# Side-chain swaps in a minibinder for a globin-sensor protein

The target is a globin-sensor domain-containing protein from Alphaproteobacteria.

Target sequence: MQAENWAKIHDLAEFIELSSADLDNIRHAWRILSPLIPSILNEFYDNRIMSDEKWRLKEIDVEGLKGKQESYWALLFSGVLDDVYRSHARSIAVKHHRYGVTMTDYIASYGWFLNAFEKRLQSAVLPAAERASMMASIRRMVFLDMTIAASTYYIVYID

Starting binder sequence: MYLEDLMDEARPENRAVVLELLAIVYPDGSEDAKALVERVKNMNAEEFDDFLFANYADLKRRAQ

This is the structural model for those sequences.
């Protein structure tokens, strides 16, 4: 039995106040961000290759990961945050754990992407209030996903 | 191990959901659609997870 406080994705979304307006905002933001995702991913993995020994040894299929990660961001920004999404998010977290990615690395990576998205939105031609609203919604979405990842890692540690 | 249990438990239901979405998106049952349905039914765990990852949001949107 998986006895988490947020047994259903809806309960977690409600707790963090991720509303239907937030889902509309992230879909709008995706129209701006989607053409930039490949360059964001290139930057992310180039930095990882330079800073992490297992990445430098090229034991990881980086191009395959970029493709899968681009699809995962598309899923998140689509706002389809149902129980199928949650099971998929858990599967991704399990794969990260299996590859030796620590929860610390996972959290740091989420932070890196939040900064990358914000930089791109700051360069977009948008009213400042609209940009701030989009960024707030993206942060709520990312924390939803990060909570699922953290919950998955926690289950592994406690049996 | 909990990690494998979580992955294994969800996959059959997720596959059923994907097959339902395919029926909605391709209601006429063309030969290409039938071939895709059979391919999804026969995918191993890794193949199915990759398919789900790449296609779920699009299928869900198109089925609306």

All structures and binding outcomes here are computed, and none has been tested by experiment.

## P to A at position 12

Does swapping the binder's P to A at position 12 compromise binding relative to the starting design, the first baseline?

Prediction: No, it's an improvement. The starting design has no reliable pose, and A12 makes no lasting contact with the target, so the benefit is probably indirect. Proline disrupts helices, and alanine may steady the binder's first helix. This variant becomes the baseline.

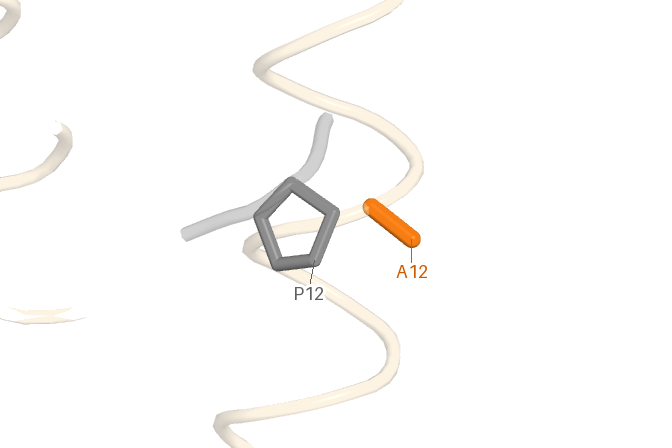
P to A at position 12, with no target residue near enough to draw; close-ups show old side chains in gray, new ones in orange and target residues in blue. Dashes in these pictures mark polar contacts in a single prediction; some don't hold up in repeat predictions, and the text doesn't count them.

## F to A at position 53

Is the binder worse than the baseline after swapping F to A at position 53?

Prediction: No, it binds far better. In the third helix, F53 lies against the target's S71, Y72, L75 and H88, whereas A53 only grazes S71, L75 and H88. The ring may have been too bulky to let the binder settle.

Contacts shift elsewhere too. The binder's E4 gains a salt bridge to target R98, R11 hydrogen-bonds to target S91, and N14 moves its hydrogen bond from target S87 to the backbone of V84. The swap is kept.

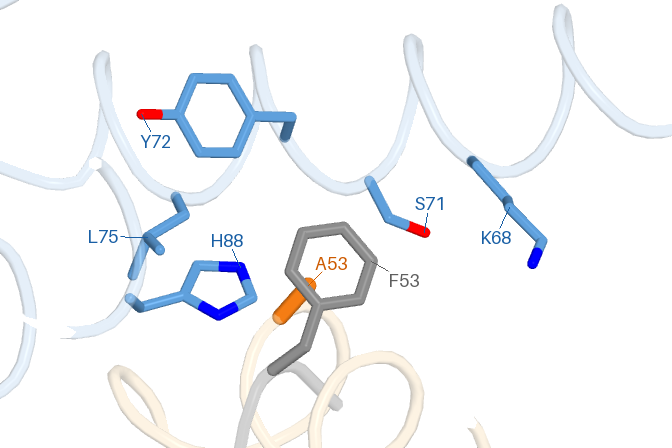
F to A at position 53, with target K68, S71, Y72, L75 and H88.

## L to V at position 3, A to L at 54, A to G at 57

Are these three swaps together an upgrade over the baseline?

Prediction: No, they're a large downgrade. The binder's V3 keeps the contacts L3 had with target V94 and V156 and adds D159, while positions 54 and 57 still only brush the target. The binder's N14 loses its hydrogen bond to target V84, which may contribute, but no single swap can be blamed. The baseline stays.

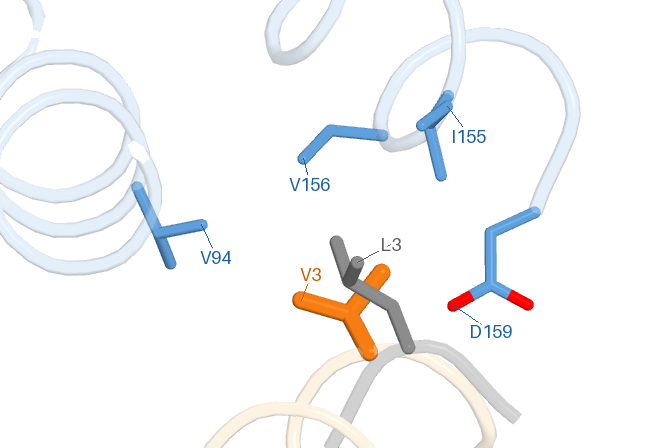
L to V at position 3, with target V94, I155, V156 and D159.

## E to T at position 46, L to Y at 52, K to S at 60

Imagine a variant that differs from the baseline only by these three swaps. How would its affinity compare?

Prediction: Much lower affinity, and no reliable pose. In the baseline, the binder's E46 and K60 form salt bridges with target K68 and D82, and L52 rests on target V84 and H88. The swaps remove both charges and put a larger ring between them, and any of these could matter. None is kept.

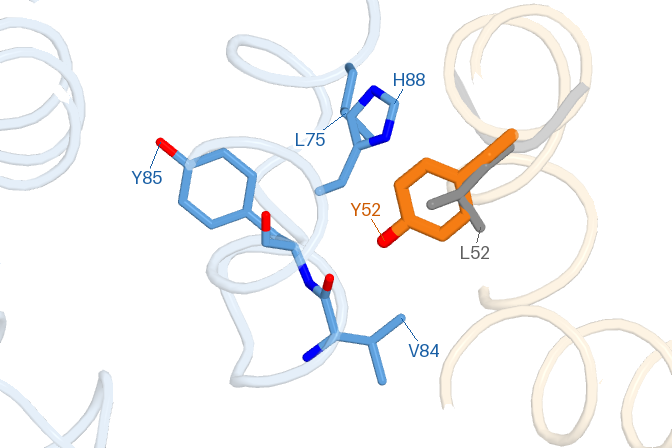
L to Y at position 52, with target L75, V84, Y85 and H88.

## N to H at position 14

Does the variant with N to H at position 14 bind more tightly than the baseline?

Prediction: No, much less tightly. The binder's N14 touches target V84 and hydrogen-bonds to its backbone. H14 lies against V84 and S87 without that bond, and the binder's V17 loses contact with V84. The larger ring may fit poorly among its present neighbours. The baseline keeps N14.

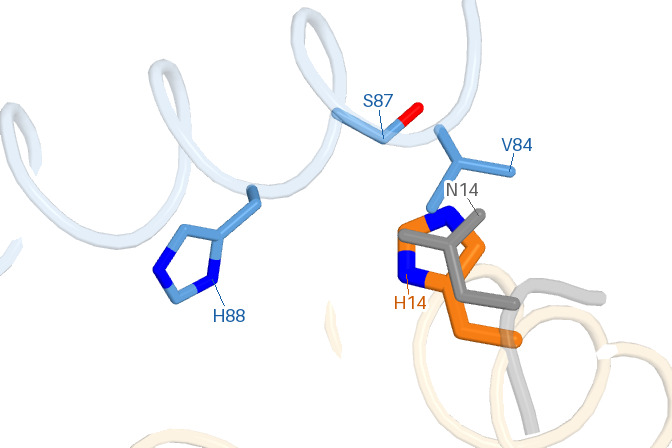
N to H at position 14, with target V84, S87 and H88.

## Y to S at position 2, M to L at 7, A to D at 10

Do these three swaps compromise binding relative to the baseline?

Prediction: No, they're an improvement. Where the binder's A10 only skims target S87, D10 sits against it and forms a salt bridge with target R90. The binder's L6 also gains contact with R90. L7 covers target R90, S91 and V94 as M7 did, and S2 just reaches target D159. The new charge pair is a plausible cause, though it is not isolated. All three swaps carry forward.

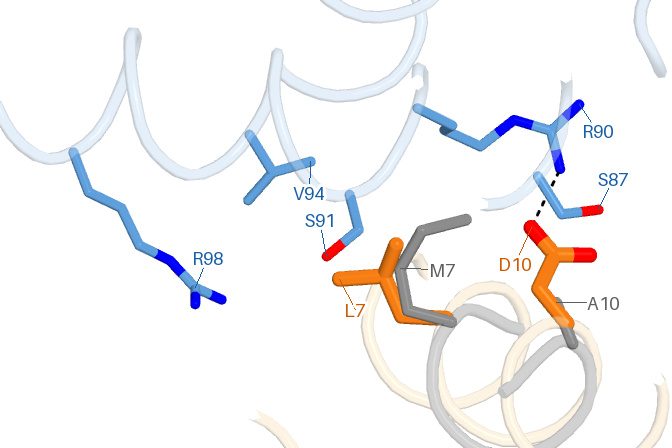
M to L at position 7 and A to D at 10, with target S87, R90, S91, V94 and R98.

## E to M at position 4

Is the binder worse than the baseline after swapping E to M at position 4?

Prediction: No, it binds about the same. The binder's E4 forms a salt bridge with target R98, which uncharged M4 hardly touches. That bridge seems dispensable, perhaps because water competes for charges at the edge of an interface. E4 stays.

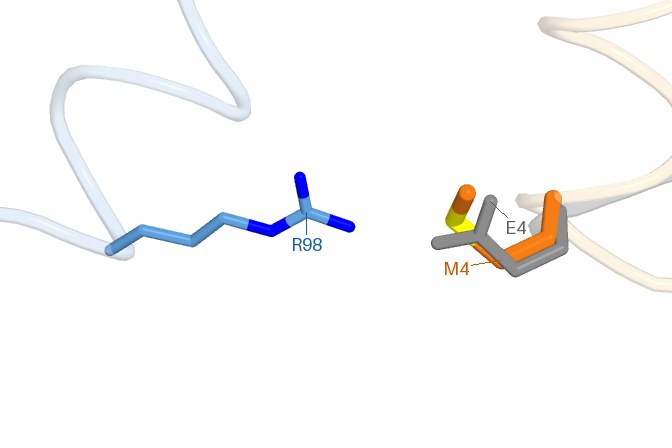
E to M at position 4, with target R98.

## N to H at position 14, with S2, L7 and D10 in place

Is N to H at position 14 an upgrade over the current baseline?

Prediction: No, it's a large downgrade. H14 again gives up the hydrogen bond to the backbone of target V84. The binder's V17 slips off V84, and A53 replaces D49 in lying against target H88. These shifts suggest that the ring disturbs both contacting helices. The swap is dropped.

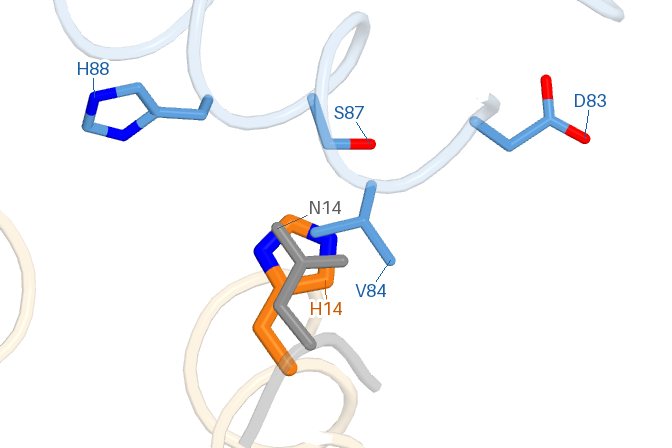
N to H at position 14, with target D83, V84, S87 and H88.

## L to V at position 52

Imagine a variant that differs from the baseline only by L to V at position 52. How would its affinity compare?

Prediction: Comparable affinity, roughly unchanged. The shorter V52 still meets target H88 but no longer reaches V84. The binder's N14, V17 and Y56 also touch V84, which may make the loss affordable. The baseline retains L52.

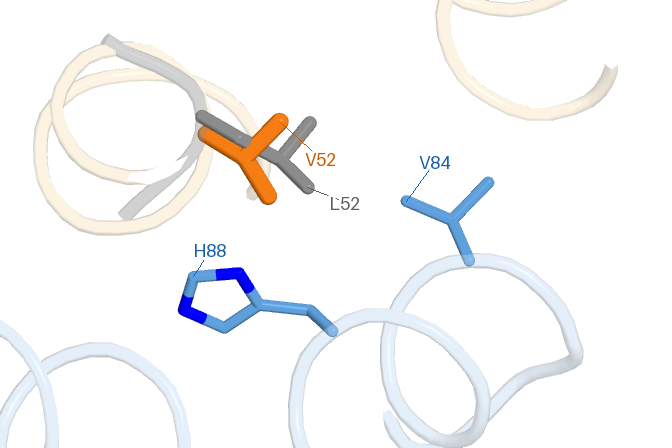
L to V at position 52, with target V84 and H88.

## V to A at position 37

Does the variant with V to A at position 37 bind more tightly than the baseline?

Prediction: No, about as tightly. Position 37 lies in the binder's second helix, where neither side chain makes lasting contact with the target. The fold apparently tolerates the smaller residue. V37 stays.

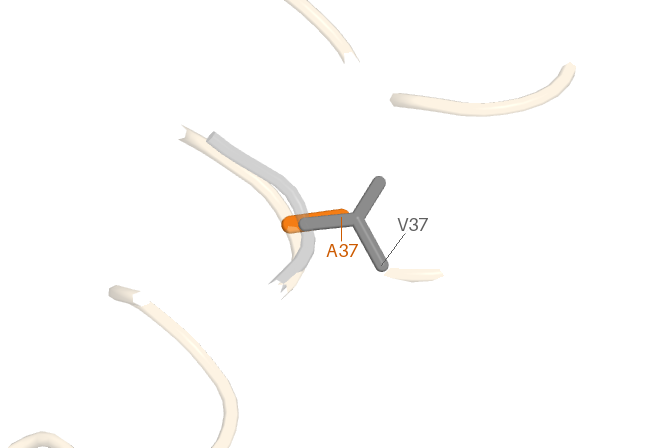
V to A at position 37, with no target residue near enough to draw.

## N to H at position 14, A to G at 57, R to E at 61

Do these three swaps compromise binding relative to the baseline?

Prediction: Yes, severely. H14 lacks the hydrogen bond to target V84, G57 grazes the target as A57 did, and position 61 has no lasting contact either way. The binder's third helix gains contacts, but in the first, L3 leaves target V94, and L6 and L7 leave target R90. Histidine is the likely suspect, given its predicted cost alone. The baseline stays.

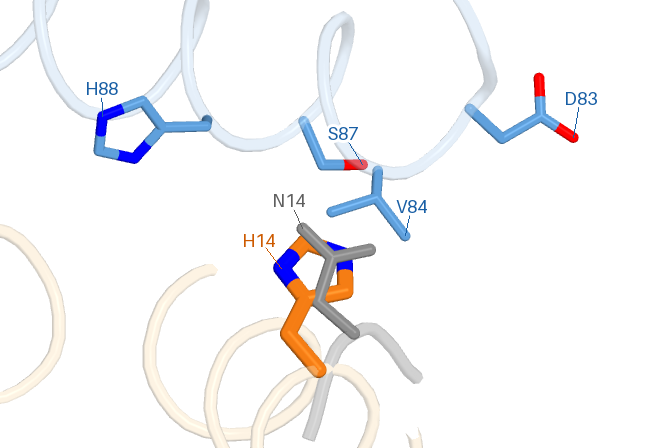
N to H at position 14, with target D83, V84, S87 and H88.

## N to H at position 14, L to V at 52, A to G at 57

Is the binder worse than the baseline after these three swaps?

Prediction: No, it binds about the same. H14 still lacks the backbone hydrogen bond, so that bond cannot be essential in every setting. H14 now touches only target V84, which V52 has vacated, and the binder's D10 gains a hydrogen bond to target S87. The smaller residue at 52 may make room for histidine, though that pair is not tested without G57. The swaps are not kept.

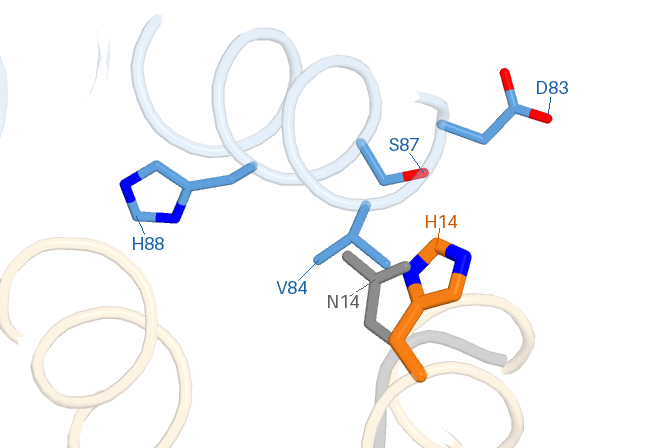
N to H at position 14, with target D83, V84, S87 and H88.

## A to Q at position 57

Is A to Q at position 57 an upgrade over the baseline?

Prediction: No, it's a downgrade. The binder's A57 lightly touches target L75, S78 and V80, while Q57 presses on S78 alone. A long polar side chain may suit this close, partly hydrophobic spot poorly. A57 stays.

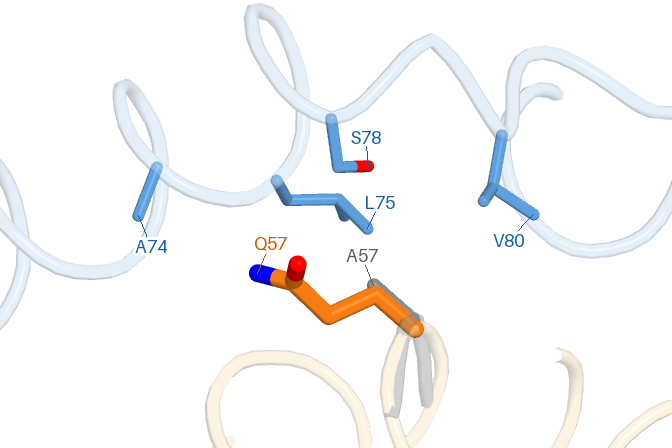
A to Q at position 57, with target A74, L75, S78 and V80.

## Y to R at position 56

Imagine a variant that differs from the baseline only by Y to R at position 56. How would its affinity compare?

Prediction: Much lower affinity, with no dependable pose. The binder's Y56 rests on target V80, D82 and V84 and hydrogen-bonds to D82. Arginine could in principle pair with D82, but it probably cannot replace an aromatic ring against the two valines. Y56 stays.

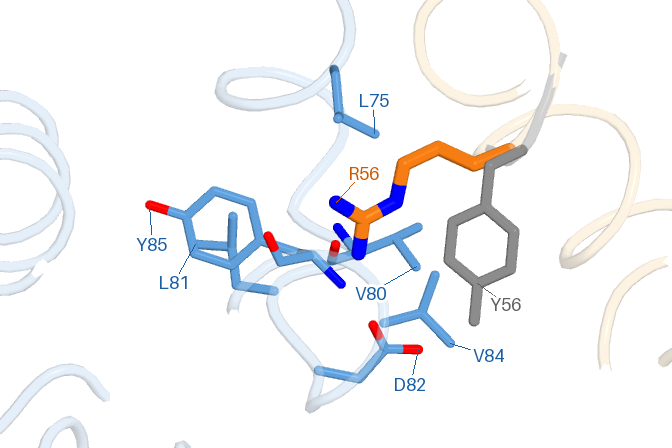
Y to R at position 56, laid onto the baseline's pose, with target L75, V80, L81, D82, V84 and Y85.

## L to V at position 7, A to S at 53, K to H at 60

Does the variant with these three swaps bind more tightly than the baseline?

Prediction: Yes, more tightly. The binder's S53 sits against target S71 and hydrogen-bonds to H88, both of which A53 only grazed. V7 keeps target R90 and S91 but loses V94, and H60 keeps target V80 but loses the salt bridge to D82.

The binder's L3, D50 and Y56 gain contacts with target I155, K68 and L75, respectively. Serine may help by adding a bond with little bulk, but the credit cannot be divided among the swaps. All three carry forward.

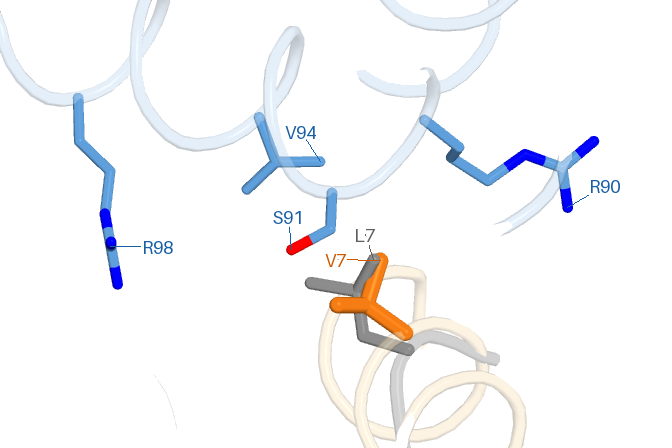
L to V at position 7, with target R90, S91, V94 and R98.

## N to K at position 14, D to E at 49, S to F at 53

Do these three swaps compromise binding relative to the baseline?

Prediction: Yes, severely, and no reliable pose remains. In the baseline, the binder's N14 and S53 hydrogen-bond to target V84 and H88. Its D49 touches target H88, hydrogen-bonds to S91 and forms a salt bridge with K95. Every swap enlarges one of these side chains, so crowding is plausible, although their effects are not separated. None is kept.

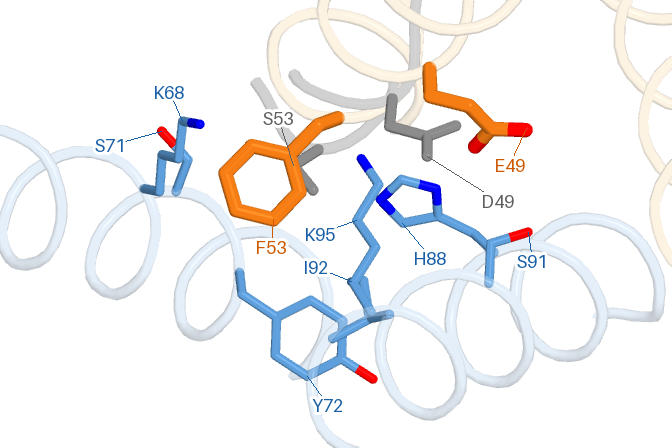
S to F at position 53 and D to E at 49, with target K68, S71, Y72, H88, S91, I92 and K95.

## The resulting design

The best design overall differs from the start by S2, V7, D10, A12, S53 and H60. It has a confidently modelled interface and is predicted to bind far better than the start.

Final binder sequence: MSLEDLVDEDRAENRAVVLELLAIVYPDGSEDAKALVERVKNMNAEEFDDFLSANYADLHRRAQ

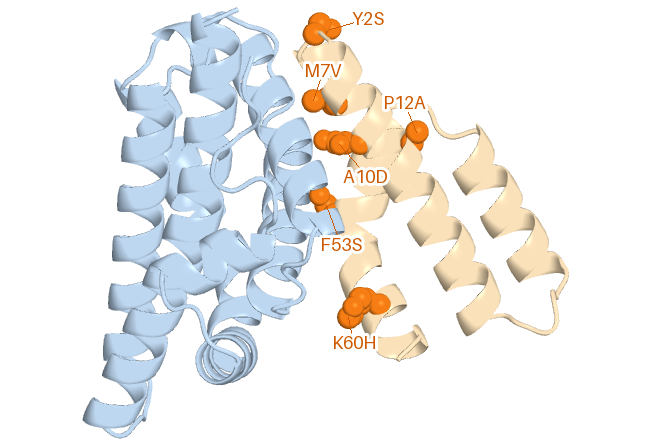
The final complex, with the target in pale blue, the binder in pale orange and side chains that differ from the start as orange spheres.

## What the predictions favor against this target

The binder's first and third helices carry the modelled interface. In the third, the predictions favor tyrosine at 56 against target L75, V80, D82 and V84, a small residue at 53 beside target S71 and H88, and leucine or valine at 52. Acidic residues at 46 and 50 face target K68, and another at 49 faces K95, though none is tested alone.

In the first helix, the favored design has hydrophobic residues at 3, 6, 7 and 17, aspartate at 10 to pair with target R90, and arginine at 11 to reach target S91. The predictions prefer asparagine at 14, beside the backbone of target V84. The binder's salt bridges from positions 4 and 60 appear optional.

They argue against proline at 12, phenylalanine at 53, arginine at 56 and glutamine at 57. Histidine at 14 is also best avoided, since it is tolerated only alongside smaller residues at both 52 and 57.